# Tuning a helical minibinder against an archaeal transcriptional regulator

The target was a predicted transcriptional regulator from Methanopyri that contains a helix-turn-helix DNA-binding domain. The sequence used may represent just one domain of the protein.

Target sequence: MKKIFRNGGFGGPFLMRSGINRDVIEVLMDVYGLTERQATVSVMRSEGMSYREIAEELGITVSGVRNHLEQARMKMKVDNDFQIARIIGKLEMSLGPALVIAIVPVDKSEDVINRLIQEGEGVTEMTGRGGYTGEEQSVLFIITEDEKKVREIIEEEVGREVPMFVMRAPAAFPSP

The site was a largely hydrophobic surface of β-strands and neighboring loops, and the starting binder was a 78-residue design with three helices.

Starting binder: DPFEEVFEYISEDHLDEAERQYERRARAALARARRGGASPRKIRALEQFEALAEAFFVRLRREFRAFLRRRRARRRRR

In silico complex, binder last:
């Protein structure tokens, strides 16, 4: 699978700007062969929208929504809309945001934090102390939909790689 | 294990404070969106954000406690 996954920020501008995760749409198109409209309708359906609500939102007929979902069910090899929602829920968890915990030098933390805020990321900073060294460091907690961007910003400002823990959404839902 | 290096610098208090801050931000964002008349889709996205943050901290605490157990085992062998 090619690099088609993107994340938006949890409490930042990315979450506030979008009601539909474009990365889910792109996976549905690339993996299952859905058209963009079929994928959009499927995501709306998985969010609990009725056929009428989807039709009104998209400016199409209810019959058109039914046909899109019928094609989506065929292409996704499922029997009903609940199974569509199950697949999409799994995708949202596997494509969802990541928690990043980074350990950065205290003398660089202000520059790192300012840069992350500028890029729309929410950052929580605390002070930590290394085990045997006793060395004080800044501990940054970041929930982000773009951990690559977060890593690049941190490493650029610090001038080197830093200890970093990255965890994606819980694996309570198997991947497609 | 690169993940264990991070855990040398944190404590349960760090996890508690980080979770409290993310919960406050999630609730504030949701309250602002409701007052501003945000679409049902935006409201659902913000509710999903709150649930995902909670799940992250549940999993993170489990990983951290597993690390503490492994570290205790290594120190006893010394």
């Amino acid at each position: 699978m090619k690099k088609i996954f993107r994340n938006g920020g949890f409490g930042g501008p990315f979450l506030m700007r979008s009601g539909i995760n474009r990365d889910v749409i792109e996976v549905l198109m690339d993996v299952y062969g859905l058209t963009e409209r079929q994928a959009t309708v499927s995501v709306m359906r998985s969010e609990g929208m009725s056929y009428r609500e989807i039709a009104e939102e998209l400016g199409i007929t209810v019959s058109g929504v039914r046909n899109h979902l019928e094609q989506a069910r065929m292409k996704m090899k499922v029997d009903n809309d609940f199974q569509i929602a199950r697949i999409i829920g799994k995708l949202e968890m596997s494509l969802g945001p990541a928690l990043v915990i980074a350990i950065v030098p205290v003398d660089k933390s202000e520059d790192v934090i300012n840069r992350l805020i500028q890029e729309g990321e929410g950052v929580t900073e605390m002070t930590g102390r290394g085990g045997y060294t006793g060395e004080e460091q800044s501990v940054l907690f970041i929930i982000t939909e773009d951990e690559k961007k977060v890593r690049e910003i941190i490493e650029e400002e610090v001038g080197r790689e830093v200890p970093m823990f990255v965890m994606r959404a819980p694996a309570a839902f198997p991947s497609p | 294990d690169p993940f264990e290096e991070v855990f040398e610098y944190i404590s349960e208090d760090h996890l508690d404070e980080a979770e409290r801050q993310y919960e406050r931000r999630a609730r504030a964002a949701l309250a602002r969106a409701r007052r501003g008349g945000a679409s049902p889709r935006k409201i659902r996205a913000l509710e999903q954000f709150e649930a995902l943050a909670e799940a992250f901290f549940v999993r993170l605490r489990r990983e951290f406690r597993a690390f503490l157990r492994r570290r205790r085992a290594r120190r006893r062998r010394r």

All structures and binding effects described here were computed, not measured. Each variant was built on the current lead, initially the starting binder, and compared with it. Substitutions always refer to the binder.

## V6T + Y22N

In helix 1, V6 nestled among the target's I101, I103, P163, M164 and F165. In helix 2, Y22 lay against target F141 and I143 and hydrogen-bonded to their backbone and that of G122. The variant was predicted to bind worse and could not be placed reliably. Both substitutions put small polar groups against greasy surface, so either could have been responsible.

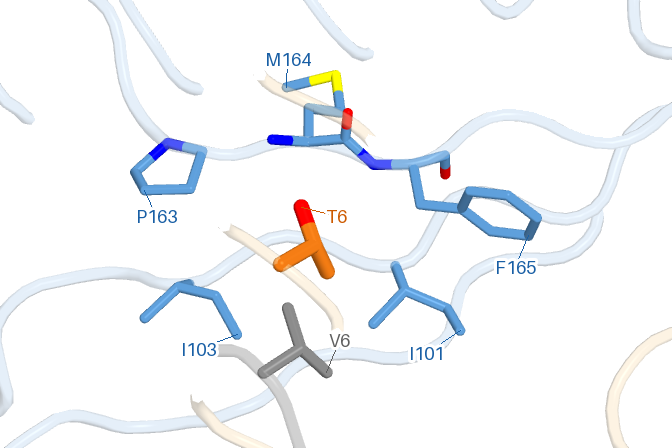
V6T beside target I101, I103, P163, M164 and F165, with the old side chain gray, the new one orange and target residues blue. Only one of the repeated predictions is pictured each time, with dashes for its possible hydrogen bonds; only those that persist from model to model count as bonds in the text.

## L52V

L52, in helix 3, touched target P97 and A169. Computed binding stayed about level, and the lead was unchanged. In a shifted pose, valine kept P97 and traded A169 for target F173, suggesting some latitude at this edge.

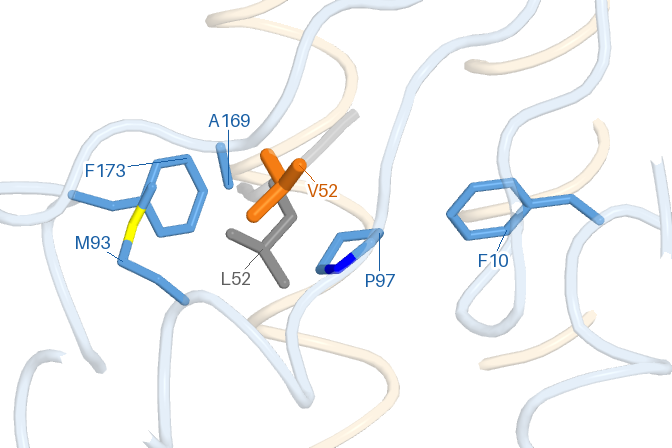
L52V near target P97, A169 and F173.

## Y22F + Q48N

Y22 combined ring contacts with hydrogen bonds to the target backbone, while Q48 in helix 3 had no lasting partner. This pair was predicted to improve binding and became the current lead.

The pose shifted: F22 lay against target F141, I142 and I143, N48 reached target P174, and binder R25 hydrogen-bonded to target T124. The tyrosine hydroxyl thus appeared dispensable, though neither substitution could be credited alone.

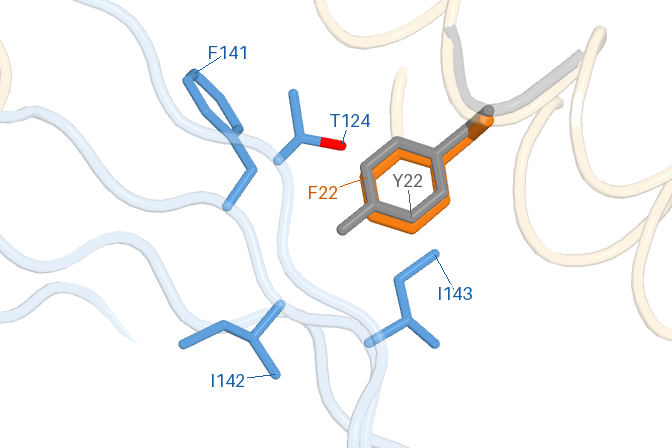
Y22F with target T124, F141, I142 and I143, the old binder overlaid on the new pose.

## Y9H + L15E

Y9, in helix 1, rested against target I103, R129, G130 and Q137, and the binder's L15, in helix 2, met target F141. Computed binding fell sharply, leaving no dependable model of the complex, and the variant was dropped. Burying a charge beside F141 was probably costly, and histidine may have covered less of tyrosine's site.

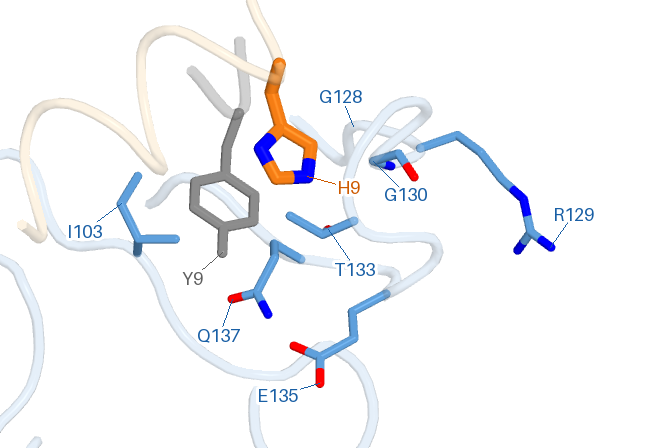
Y9H near target I103, R129, G130 and Q137.

## A53T + L60T

Both positions were in helix 3, where A53 grazed target I143 and L60 contacted target L99, I101 and F165. The substitutions were predicted to stabilize the complex, and both were carried forward.

T53 still only grazed I143, and T60 kept just F165. However, the binder moved, giving its E17 a salt bridge to target K3 and bringing its Q21 against target F5. The benefit may have come from this reseating more than from either threonine's own contacts.

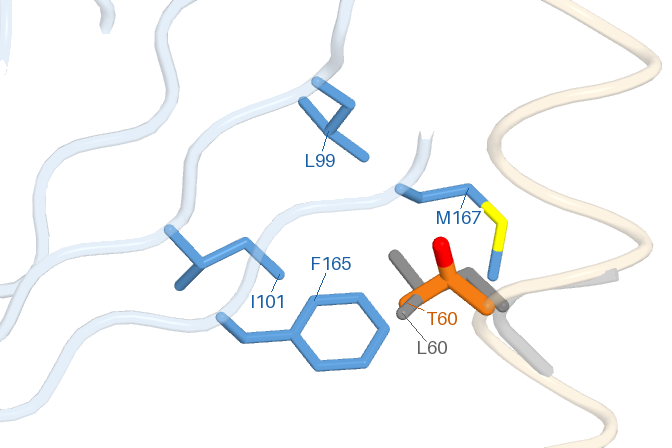
L60T with target L99, I101, F165 and M167, the old binder overlaid on the new pose.

## Y9F + H14R

Y9 occupied its site by target I103 and R129. H14, in helix 2, touched target M126 and F141 and hydrogen-bonded to the backbone of T127. The variant was a far poorer predicted binder, with no trustworthy pose, and was set aside. A long, charged arginine may have been unable to mimic the compact histidine, but losing the tyrosine hydroxyl could also have mattered.

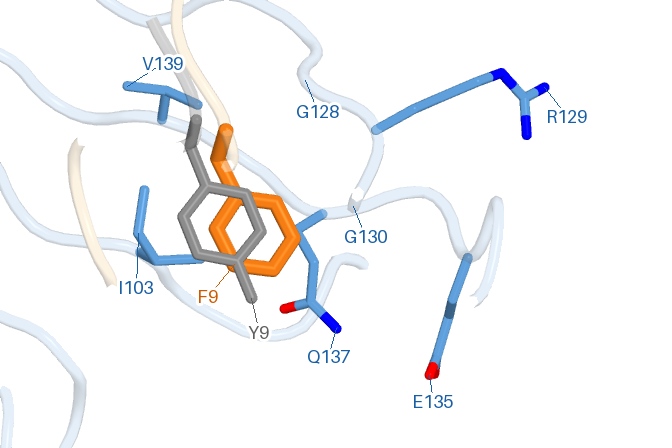
Y9F near target I103, R129, G130 and Q137.

## H14N + E63M

H14 linked target M126, T127 and F141, while E63 in helix 3 leaned on target F165. Computed binding went down, so the lead stood.

M63 preserved the F165 contact, but N14 retained only M126, and binder E17 lost its salt bridge. As with arginine, the likely shortcoming was that asparagine could not supply both histidine's ring contact and its backbone hydrogen bond.

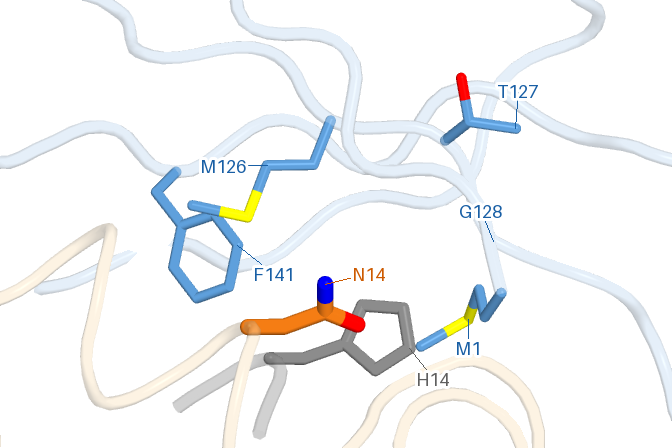
H14N with target M126, T127 and F141.

## F56L

F56, in helix 3, sat among target P97, A98, L99, I143, M167, R168 and A169. With leucine there, the design was predicted to bind better and became the current lead.

L56 kept all those partners except P97. Elsewhere, binder T60 reached target L99 and binder A29 reached target F10. A smaller hydrophobic side chain probably let the helices settle closer while still filling the pocket.

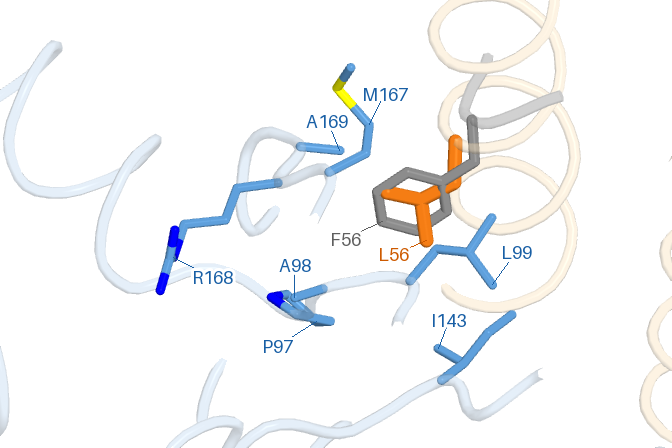
F56L among target P97, A98, L99, I143, M167, R168 and A169.

## F3L + A29V

F3, near the start of helix 1, touched target F165, and A29 in helix 2 touched target F10. Predicted binding hardly changed, and neither substitution was kept. L3 maintained its contact, V29 lost F10, and binder R59 picked up target P170. Position 3 did not seem to need an aromatic ring.

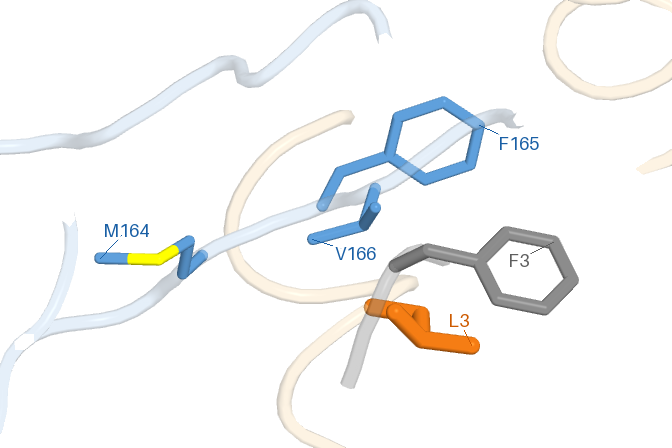
F3L beside target M164, F165 and V166.

## F7I + A26P

F7 in helix 1 lay against target F165, while A26 in helix 2 brushed target F10. These substitutions were predicted to impair binding and were discarded.

P26 made closer contact with F10, but I7 no longer held the target. Binder F49 also lost target I143, and T60 lost F165. Isoleucine's shorter reach and proline's tendency to distort a helix were both plausible causes.

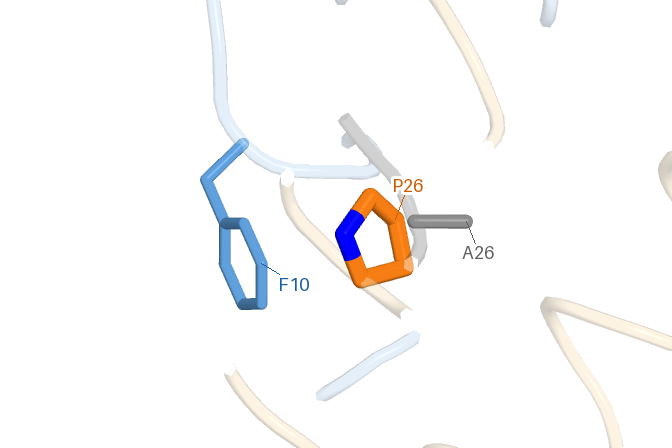
A26P beside target F10.

## F3D + E63V

F3 and E63 both contacted target F165, from helices 1 and 3. Computed binding went up, making this variant the current lead.

D3 still touched F165, V63 only skimmed target F165 and M167, and binder R59 gained target P170. These contacts did not clearly explain the gain. Aspartate often stabilizes a helix's N-terminal turn, which may have helped, but the two effects were not separated.

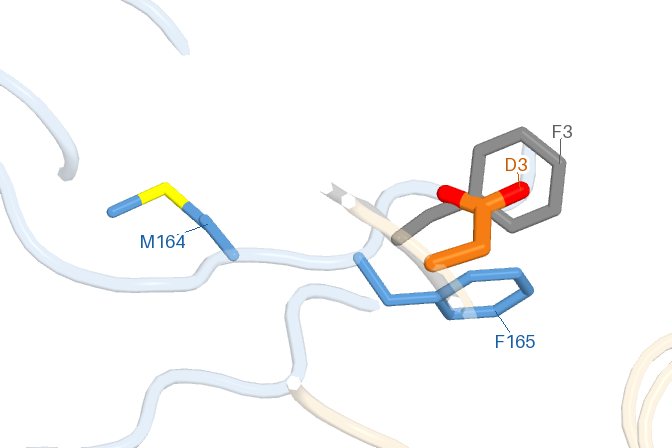
F3D beside target M164 and F165.

## L56Q + T60W

L56 filled the pocket around target L99, I143 and M167, with T60 nearby against target L99 and F165. The pair was predicted to destabilize the complex severely and was not retained.

In a shifted pose, Q56 touched only target P97 and A169, while W60 took over L99, I143 and M167. Each formed a hydrogen bond to the target backbone, but binder E17 lost its salt bridge. The new bonds apparently could not offset a polar residue at the pocket and a bulky one beside it.

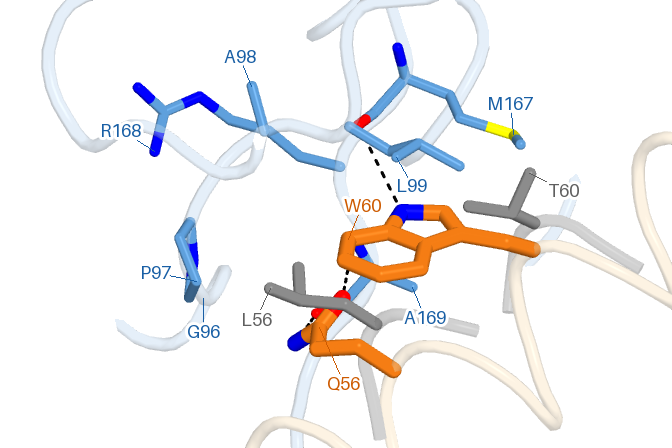
L56Q + T60W with target P97, L99, M167 and A169, the old binder overlaid on the new pose.

## V6W + L56F

V6 occupied the hollow by target I101, I103 and F165, and L56 the pocket by target L99 and I143. This variant was predicted to bind much worse, leaving the lead in place.

Both larger residues kept the old partners, yet binder D3 and F7 lost target F165, and H14 lost target F141. The extra bulk probably propped the binder away. Phenylalanine at 56 had already been less favorable than leucine, and tryptophan likely added to the penalty.

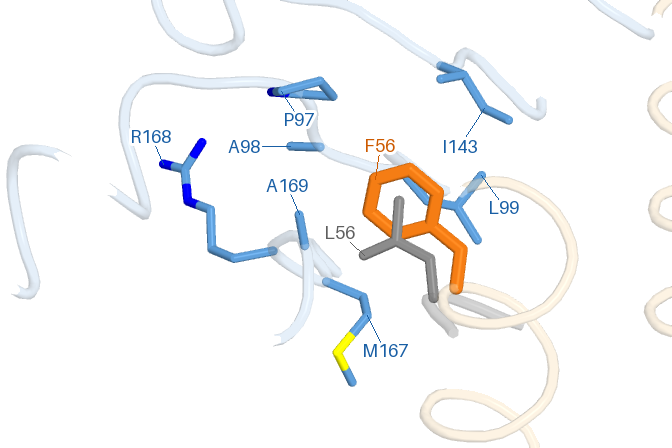
L56F among target P97, A98, L99, I143, M167, R168 and A169.

## E8A

E8, in helix 1, formed a backbone-to-backbone hydrogen bond with target G131. Alanine left computed binding essentially unchanged and was not adopted. The bond survived, as expected for one that needs no side chain. Binder F57 gained target F141, while H14 lost it and E17 lost target K3.

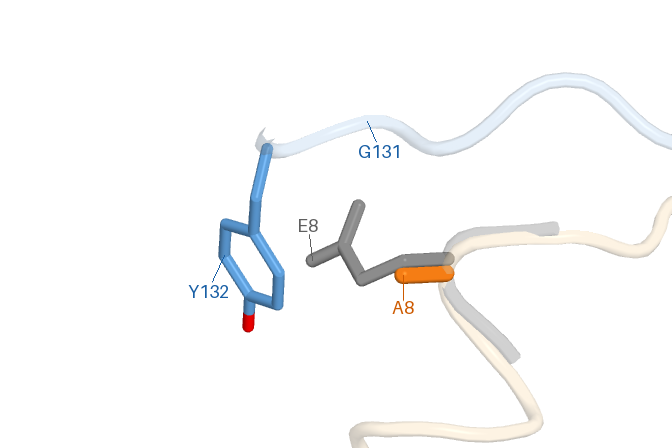
E8A beside target G131 and Y132.

## A18W + F22L

A18 faced target F141, and F22, a turn along helix 2, covered target F141, I142 and I143. Computed binding dropped steeply, so the lead was retained.

W18 stretched to target L99 and I143, which binder L56 then lost. L22 touched target F10 and I143 but gave up F141 and I142. Tryptophan seemed to crowd L56 out of its site, although the missing ring at 22 may have contributed.

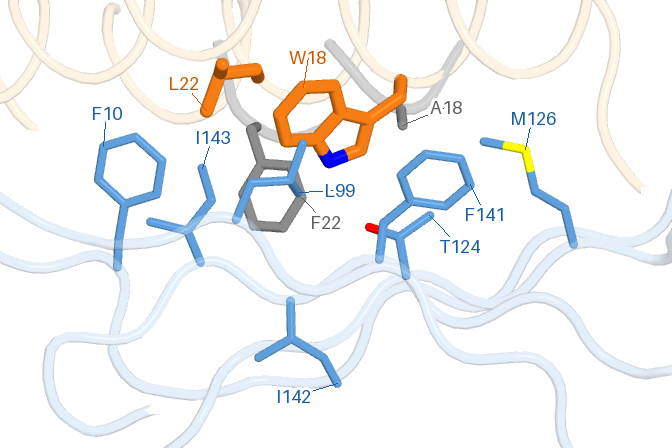
A18W + F22L with target F10, L99, F141, I142 and I143.

## A18I + R59A

A18 sat against target F141, and R59 in helix 3 lay along target M167 and P170. The result was a poorer predicted binder, which was dropped.

I18 added target T124, and A59 exchanged P170 for target A172. Meanwhile, binder H14 lost both target F141 and its hydrogen bond to T127. Like tryptophan, isoleucine may have been too large for position 18, though shortening R59 clouded the comparison.

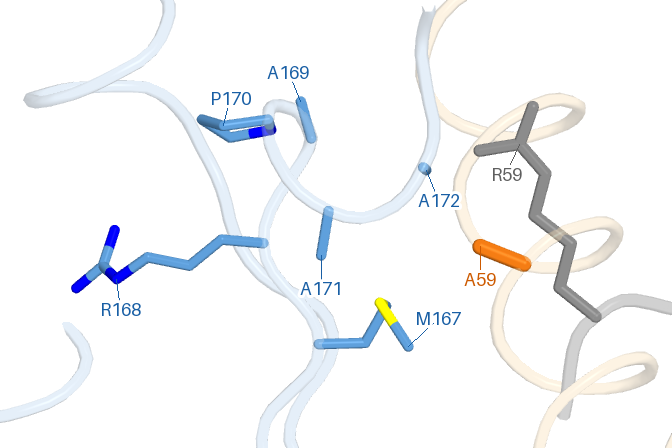
R59A near target M167, P170 and A172.

## F49R + A55L

In helix 3, F49 touched target F10, L15 and I143, while A55 grazed target A169. The variant was predicted to bind about as well as the current lead, which it did not replace. Neither new residue held a stable contact, and binder E17 and R59 lost target K3 and P170. The contacts did not explain why these losses cost so little.

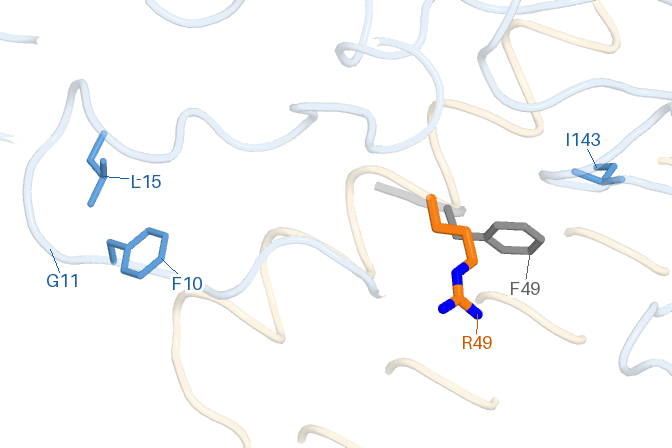
F49R near target F10, L15 and I143.

## L15N + R32N

The binder's L15 rested on target F141, whereas R32, further along helix 2, had no consistent target partner. The substitutions were predicted to impair binding heavily, and no reliable pose emerged. Together with the L15E variant, this pointed to a need for a hydrophobic residue at 15, although neither substitution was tested alone.

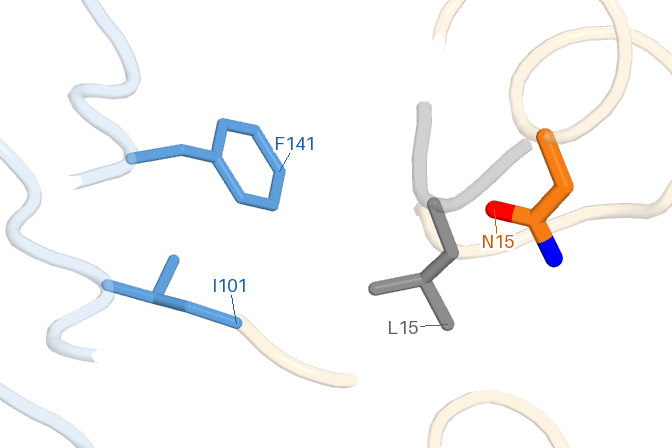
L15N with target I101 and F141, the variant overlaid on the earlier design's pose.

## The final design

The best design overall was the F3D + E63V variant, which also carried Y22F + Q48N, A53T + L60T and F56L. It was predicted to bind far better than the starting binder, with a confidently modelled interface.

Final binder: DPDEEVFEYISEDHLDEAERQFERRARAALARARRGGASPRKIRALENFEALTEALFVRTRRVFRAFLRRRRARRRRR

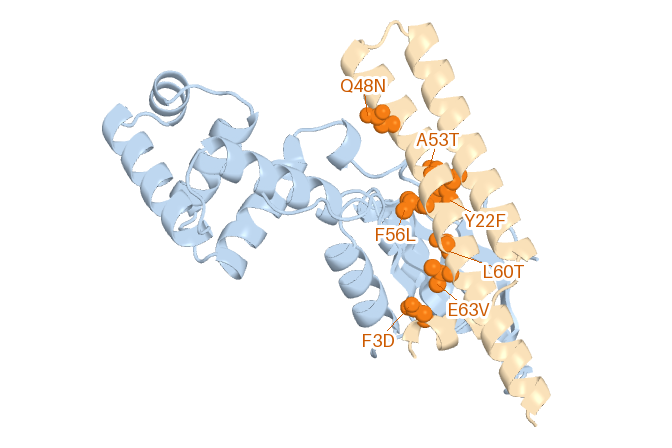
The whole final complex, with the target pale blue, the binder pale orange and side chains that differ from the start shown as orange spheres.

## What this target wants

The predictions favored hydrophobic side chains of the right size across the target's strands. The clearest case was binder position 56, where leucine outperformed phenylalanine in the pocket by target L99, I143 and M167. The remaining preferences came mostly from paired substitutions and are less certain.

On helix 1, the models favored a compact V6 by target I101 and I103, an aromatic F7 against target F165, and tyrosine at 9 by target R129 and G130. On helix 2, they favored a hydrophobic L15, a small A18 and an aromatic F22 around target F141, with H14 supplying a ring and a hydrogen bond to the backbone of target T127. On helix 3, a modest threonine at 60 suited the space beside L56. Binder positions 3, 8, 49, 52 and 55 appeared more forgiving.

The predictions argued against polar residues at binder positions 6, 15 and 56, bulky ones at 6, 18 and 60, replacing Y9 or H14, and proline within helix 2. Large side chains often kept or gained contacts of their own while their neighbors lost theirs, so the fit of the whole interface was the better guide to computed binding.